Researcher: The target is an SRPBCC domain-containing protein from Bacteroidota, and the design is a 92-residue minibinder.

Target sequence: MNKPMETATDYQKWVTINTGKQEVFDALTRGIDHWWGKVDQPAVEPGDIFKISFGEGSYWKFNIVDLVVPQTVTWECVESHQDHHIAGIDKEWLGSKLYWEIYENENGTEVRLLHQGLVPSGVCYGVCANAWDFYIADSLKNYLEKGEGKPGEM

Starting design: SLNDSPGERERRRKRMIRGLRIALKLLYKAQRENRPANEEEFRRIAHALRHVKPYFPPFDPYFRGKPGRLSKQDIAELIYFDEYFLSALEAQ

Co-folded model of the target and the binder:
């Protein structure tokens, strides 16, 4: 299945992390709050929903639509509320699918994200892509290598 | 928040507009001079946006994990989005 390469315009990011595949998989299900944001409950099976919150009432809800332990996890944004009261951008992620893939290579474990729907023509693309670069290449990597994640501040 | 009174929302809106205008002035200066924002500008932009960041989380990484500077790319991204955000708030 070649979902990370289906479109050149959707945001993609990958990073190699000095850890095992299972540890990466766990961070993308049980450990999301260690590197990304405040999570209401773990989501570890298809059909589970987690709510991730930032700041003063902004949140997304994601459904785990599919996973293959310890290789893939797919999130779908099923609810979006961004408490800035600006219509349009508060729902920009709604319906997007986030495809995570985990591969071993000679240098460690590579994790890849394809964020279907995060495209350069979107209003938030620049700032949202920058945020993903930080959370994946800095926060998640530091969490998994050193236990020092940098989840969003509340 | 979702429970804000109309008066609280208006006061918040005004604070956001003021902060965005201050931040944009500093961002435009660095952009005109075709350079990164320096450490003092970084600090002043972060402070100006303090009332906006809680309501738009993707602002936060610009002021974390980086060495206290905004690159030319960061400036372009922030100008684009701050102008959009400011325009939308002013239209309310």
């Amino acid at each position: 299945m070649n979902k990370p390469m289906e479109t050149a315009t959707d945001y993609q990011k990958w990073v190699t992390i000095n850890t095992g595949k299972q540890e990466v998989f766990d961070a993308l299900t049980r450990g999301i709050d260690h590197w990304w944001g405040k999570v209401d409950q773990p989501a570890v099976e298809p059909g589970d929903i987690f709510k991730i919150s930032f700041g003063e009432g902004s949140y997304w809800k994601f459904n785990i639509v599919d996973l293959v332990v310890p290789q893939t996890v797919t999130w779908e944004c099923v609810e979006s509320h961004q408490d800035h009261h600006i219509a349009g951008i508060d729902k920009e992620w709604l319906g997007s699918k986030l495809y995570w893939e985990i591969y071993e290579n000679e240098n460690g474990t590579e994790v890849r994200l394809l964020h279907q729907g995060l495209v350069p023509s979107g209003v938030c693309y620049g700032v949202c892509a920058n945020a993903w670069d930080f959370y994946i290449a800095d926060s998640l990597k530091n969490y998994l290598e050193k236990g020092e994640g940098k989840p969003g501040e509340m | 928040s979702l429970n804000d009174s109309p008066g609280e929302r208006e006061r918040r809106r005004k604070r956001m507009i003021r902060g965005l205008r201050i931040a944009l002035k500093l961002l435009y200066k660095a952009q005109r001079e075709n350079r990164p924002a320096n450490e003092e500008e970084f600090r002043r932009i972060a402070h100006a946006l303090r009332h906006v960041k809680p309501y738009f989380p993707p602002f936060d990484p610009y002021f974390r994990g980086k060495p206290g500077r905004l690159s030319k790319q960061d400036i372009a991204e922030l100008i684009y989005f701050d102008e959009y955000f400011l325009s939308a708030l002013e239209a309310q």

How does the binder sit?

Modeller: Every structure and outcome here is a computed view of the interface, with no laboratory measurement behind it. The binder's fourth helix lays F81, Y84, F85, A88 and L89 across a largely hydrophobic patch that includes target I86, I89, V123 and V127. Its third helix covers target A131, F134 and Y135, while its second helix and N-terminus meet the polar loops around target E56 and D83.

Researcher: What does R64Y do in the binder's third helix?

Modeller: Predicted affinity falls. Arginine lies against target F134 and K150 and hydrogen-bonds to the backbone of K150 and P151. Tyrosine trades all this for contact with target E153, suggesting that the loop suits a long, flexible hydrogen-bond donor.

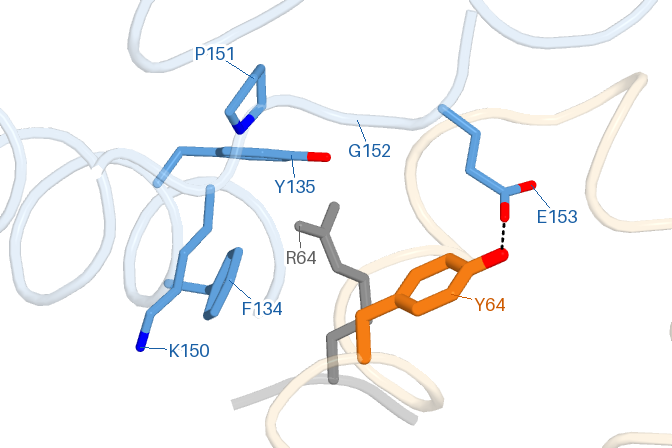
R64Y, with the old side chain gray, the new one orange, and target residues including F134, K150, P151 and E153 blue. The close-ups each come from a single predicted structure, whose polar contacts are dashed; some don't hold up in repeat predictions, and the text doesn't count them.

Researcher: And F81L, in the fourth helix?

Modeller: The calculation strongly disfavors it. Phenylalanine nestles among target I89, V123, C124 and V127. Leucine may be too small to fill that space, though this candidate cannot be placed reliably.

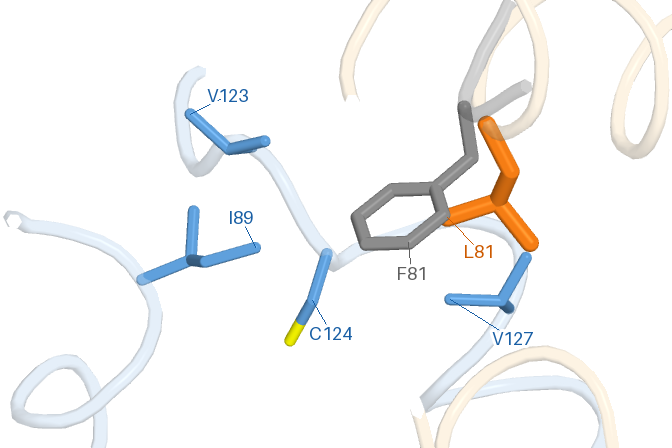
F81L laid onto the parent's pose, beside target I89, V123, C124 and V127.

Researcher: What about S1I, at the N-terminus?

Modeller: Predicted affinity holds about level. A backbone hydrogen bond to target D83 gives way to contact with target E56 and G57, apparently an even trade. The starting design remains the parent sequence.

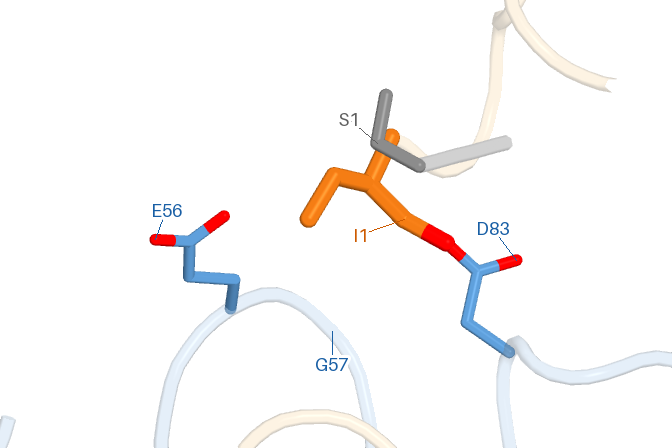
S1I beside target E56, G57 and D83.

Researcher: How does P54L fare in the second helix?

Modeller: It is favored and enters the parent sequence. Proline rests against target E56, sharing a backbone hydrogen bond, whereas leucine only grazes target F54, E56, S58 and M154. That hardly explains the gain. Removing a rigid proline may let the binder resettle, since binder R12 now bonds to the backbone of target D83 and binder F56 reaches target Q82.

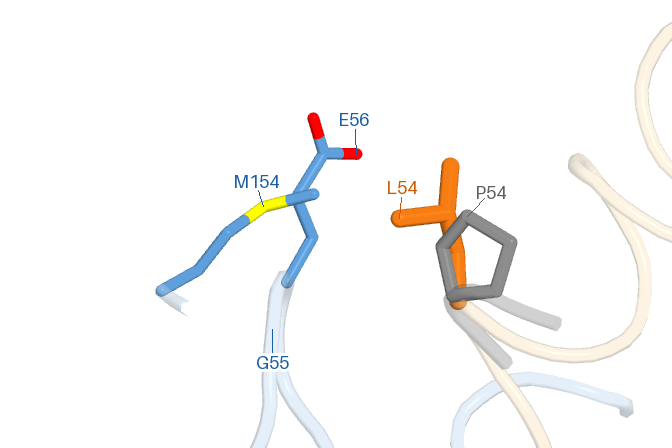
P54L beside target G55, E56 and M154.

Researcher: Suppose P57I and Y62E in the third helix come with E77F in the fourth?

Modeller: Predicted affinity falls steeply. Binder P57 meets target F54 and S58 in the parent, Y62 meets target V127 and N130, and E77 meets target G126. The candidate's placement is uncertain, and no single change can be blamed.

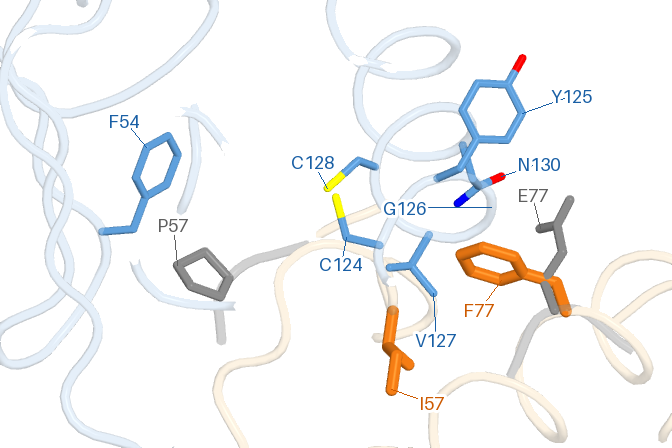
P57I and E77F laid onto the parent's pose, with target F54, G126, V127 and N130.

Researcher: What happens with R64A?

Modeller: This candidate is disfavored. Alanine only brushes target F134 and loses the bonds to the backbone of target K150 and P151. Since tyrosine loses them too, those bonds probably matter more than bulk alone.

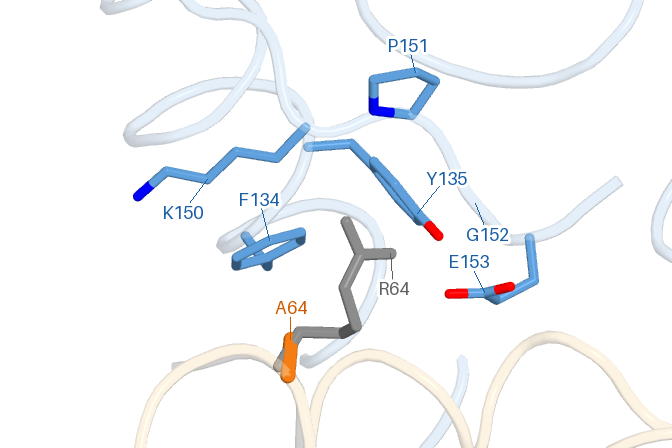
R64A beside target F134, K150 and P151.

Researcher: And R12K, in the first helix?

Modeller: Predicted affinity rises, so the change is carried forward. Arginine touches target D83 and bonds to its backbone, while lysine forms a salt bridge with its acidic side chain. That charge pairing plausibly helps, as may a new hydrogen bond between binder D4 and target H85.

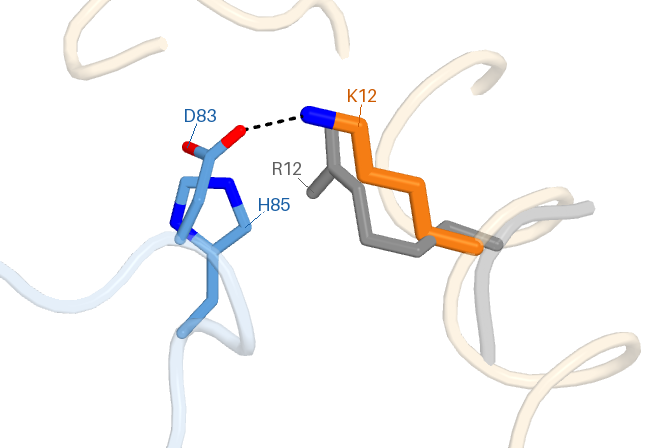
R12K beside target D83 and H85.

Researcher: What about Y55R, P61A and Y80R, in the second, third and fourth helices?

Modeller: The calculation favors the set, and all three join the parent sequence. Binder R55 keeps tyrosine's packing against target D83 and H84 and adds salt bridges to E56 and D83. Binder A61 retains proline's contacts with target A131 and Y135 but loses F134. Binder R80 hydrogen-bonds to the backbone of target V123, a residue the tyrosine simply leaned on. This candidate alone cannot apportion the credit.

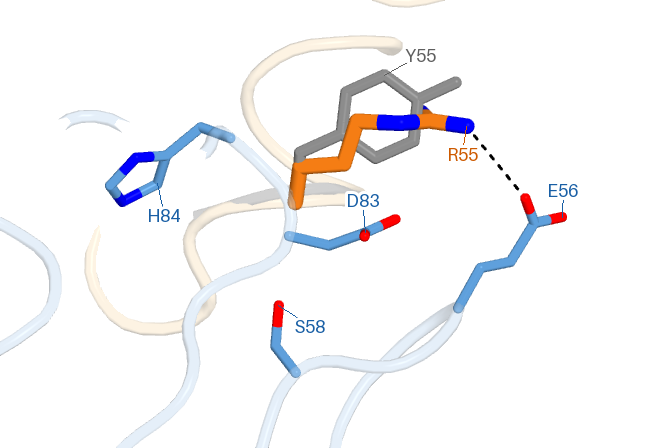
Y55R beside target E56, S58, D83 and H84.

Researcher: How does F85W do in the fourth helix?

Modeller: There is a large fall in predicted affinity. Phenylalanine fits against target H84, I86 and I89, while tryptophan keeps only I86 and reaches V127. Binder R55 also loses its salt bridge to target D83, so the larger ring seems to disturb the surrounding fit.

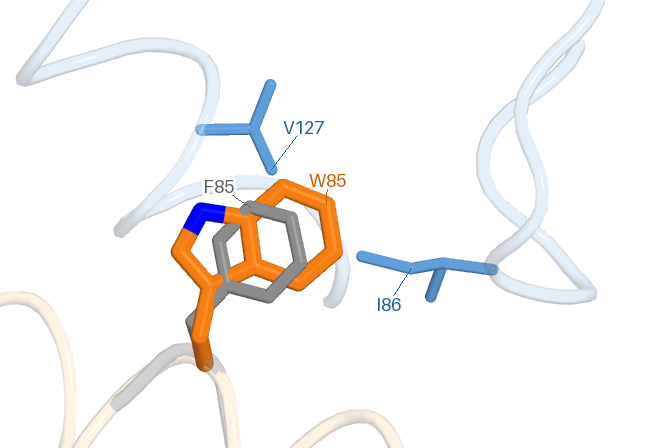
F85W beside target I86 and V127, with the old binder laid onto the new pose.

Researcher: And L2F near the N-terminus, with F85G and L89F in the fourth helix?

Modeller: They are heavily disfavored. Binder position 2 still touches target H81, but G85 scarcely reaches target I86, and F89 exchanges leucine's contact with I86 for a glancing one with target H85. Losing the ring at 85 is a likely cause, though it is not isolated.

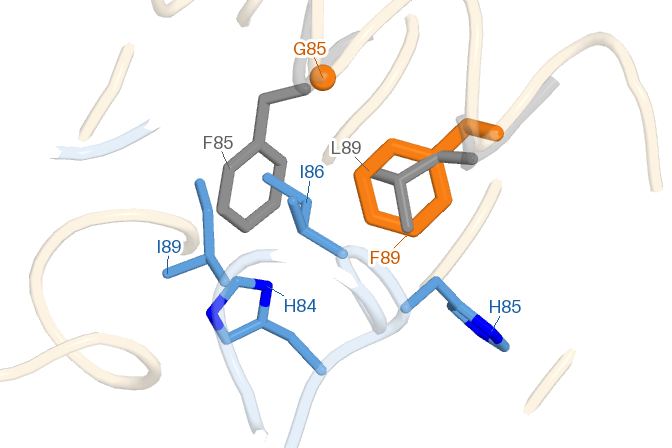
F85G and L89F beside target H84, H85, I86 and I89.

Researcher: What if L2F comes with M16I in the first helix and F59I in the third?

Modeller: Predicted affinity falls sharply. The parent's L2, M16 and F59 touch target H81, H84 and V127, respectively. Branched isoleucines might fit those helices poorly, but there is no dependable pose to support that.

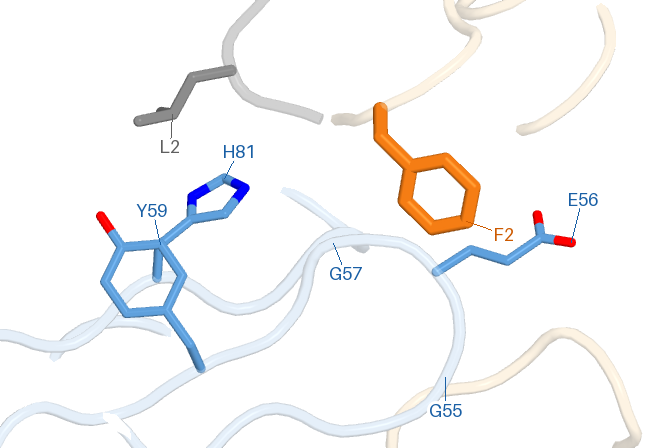
L2F laid onto the parent's pose, near target E56, Y59 and H81.

Researcher: What does F85Y do?

Modeller: It is strongly disfavored. Tyrosine keeps target H84 and I86 but swaps I89 for V127, and the salt bridge from binder R55 to target D83 disappears again. The site appears to have little tolerance for even an added hydroxyl.

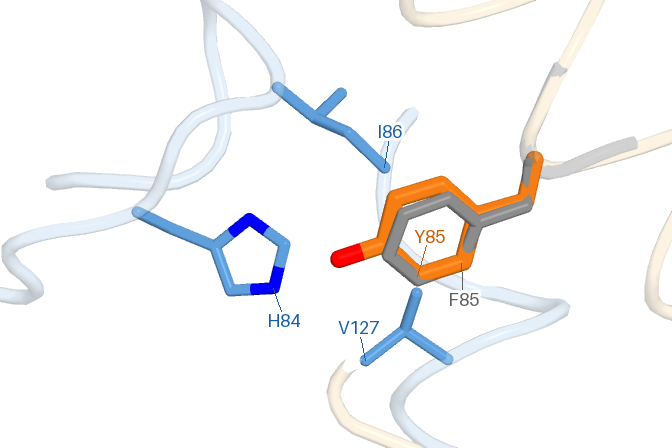
F85Y beside target H84, I86 and V127, with the old binder laid onto the new pose.

Researcher: And Q92T, at the C-terminus?

Modeller: Predicted affinity falls a long way. Glutamine hydrogen-bonds to the backbone of target H85, which the shorter threonine may not reach. The new pose is unreliable, however, and that bond alone hardly explains so large an effect.

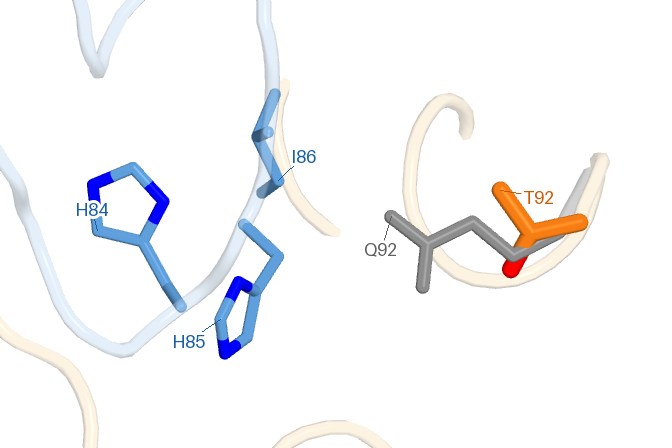
Q92T laid onto the parent's pose, beside target H84, H85 and I86.

Researcher: How about L2Q, P36D and A88G together?

Modeller: The calculation is essentially indifferent, so the parent sequence stays. Glutamine touches target H81 as leucine does, and binder position 36 lies in a loop with no lasting target contact either way. Glycine in the fourth helix loses most of alanine's contact with target I86, perhaps offset by binder F81 reaching target V123 and C124.

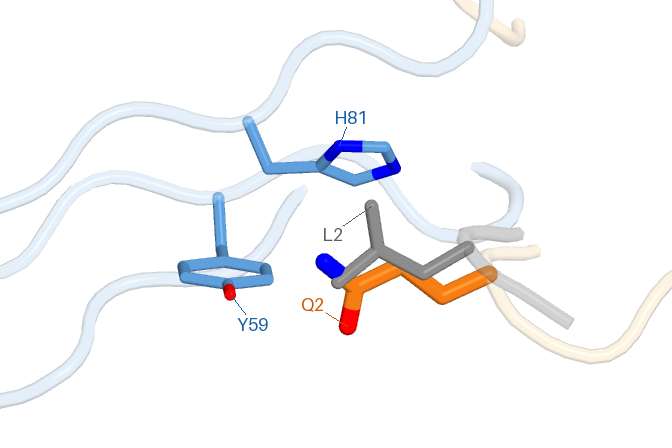
L2Q beside target Y59 and H81.

Researcher: What comes of S1G, R55Y and F85P?

Modeller: This combination is disfavored by a wide margin. It alters the binder's contacts with target D83 at position 1, with E56 and D83 at 55, and with H84, I86 and I89 at 85, and no trustworthy pose emerges. Proline removes the ring and could distort the fourth helix, making it a plausible suspect.

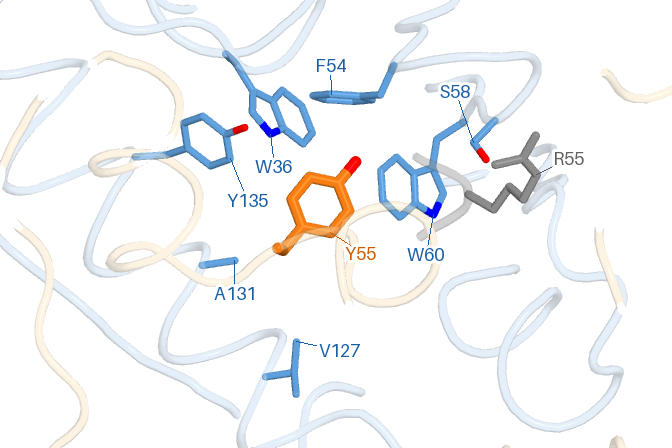
R55Y laid onto the parent's pose, with target residues including F54, S58 and W60.

Researcher: And K12H, A61Y and F85T?

Modeller: Predicted affinity falls greatly, and the binder shifts. Its H12 touches target H85 in place of lysine's salt bridge to D83. Its Y61 meets target F134 and K150 rather than A131 and Y135. Its T85 gives up phenylalanine's contacts and merely skims target V127. Any of these could contribute.

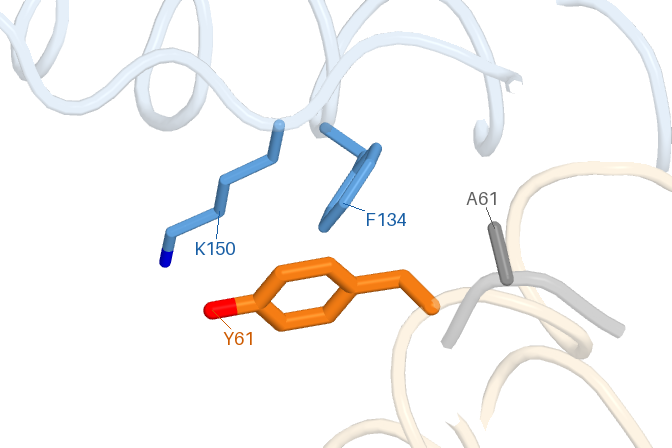
A61Y beside target F134 and K150, with the old binder laid onto the new pose.

Researcher: What does R55Y do by itself?

Modeller: It leaves predicted affinity about unchanged, and the parent sequence keeps arginine. Tyrosine loses the salt bridges to target E56 and D83 but preserves the packing against D83 and H84 and the backbone bonds to S58 and D83. The bridges thus seem dispensable, and the earlier joint gain probably owes more to P61A, Y80R or both.

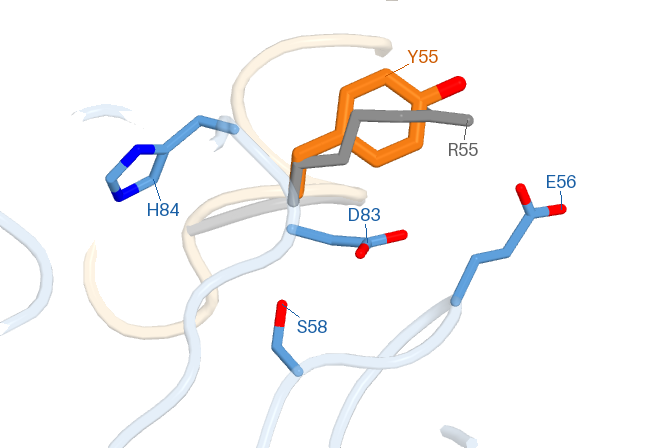
R55Y beside target E56, S58, D83 and H84.

Researcher: Which candidate ranks highest overall?

Modeller: The one carrying R12K, P54L, Y55R, P61A and Y80R. Its predicted affinity is far above the starting design's, and its interface is modelled with confidence.

Final design: SLNDSPGERERKRKRMIRGLRIALKLLYKAQRENRPANEEEFRRIAHALRHVKLRFPPFDAYFRGKPGRLSKQDIAELIRFDEYFLSALEAQ

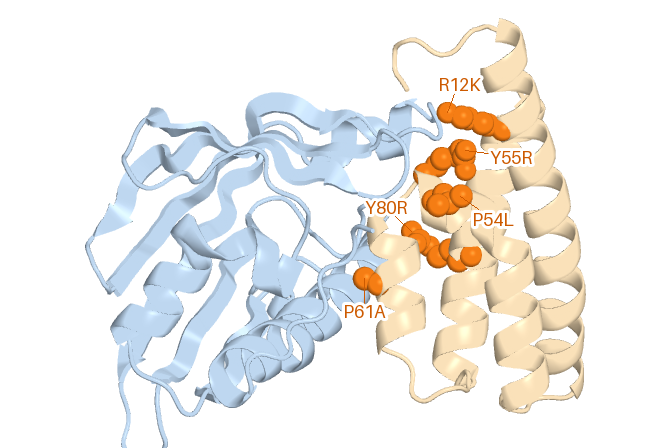
The final complex, with the target pale blue, the binder pale orange, and side chains that differ from the start as orange spheres.

Researcher: So what does this target want from a binder?

Modeller: The predictions favor phenylalanine at binder positions 81 and 85, against the hydrophobic patch around target I86, I89 and V127. Around that core they favor long hydrogen-bond donors: arginine at 64 for the backbone of target K150 and P151, glutamine at 92 for the backbone of target H85, and lysine at 12 to pair with target D83. Leucine is preferred to proline at 54, either arginine or tyrosine serves at 55, and alanine at 61 and arginine at 80 are supported only jointly.

They argue against shrinking binder F81 to leucine, enlarging F85 or giving it a hydroxyl, and sacrificing the hydrogen bonds of R64 or Q92. Combinations that remove the ring at 85, or replace binder P57, F59 or Y62 in the third helix, are also disfavored, though the individual effects remain unresolved.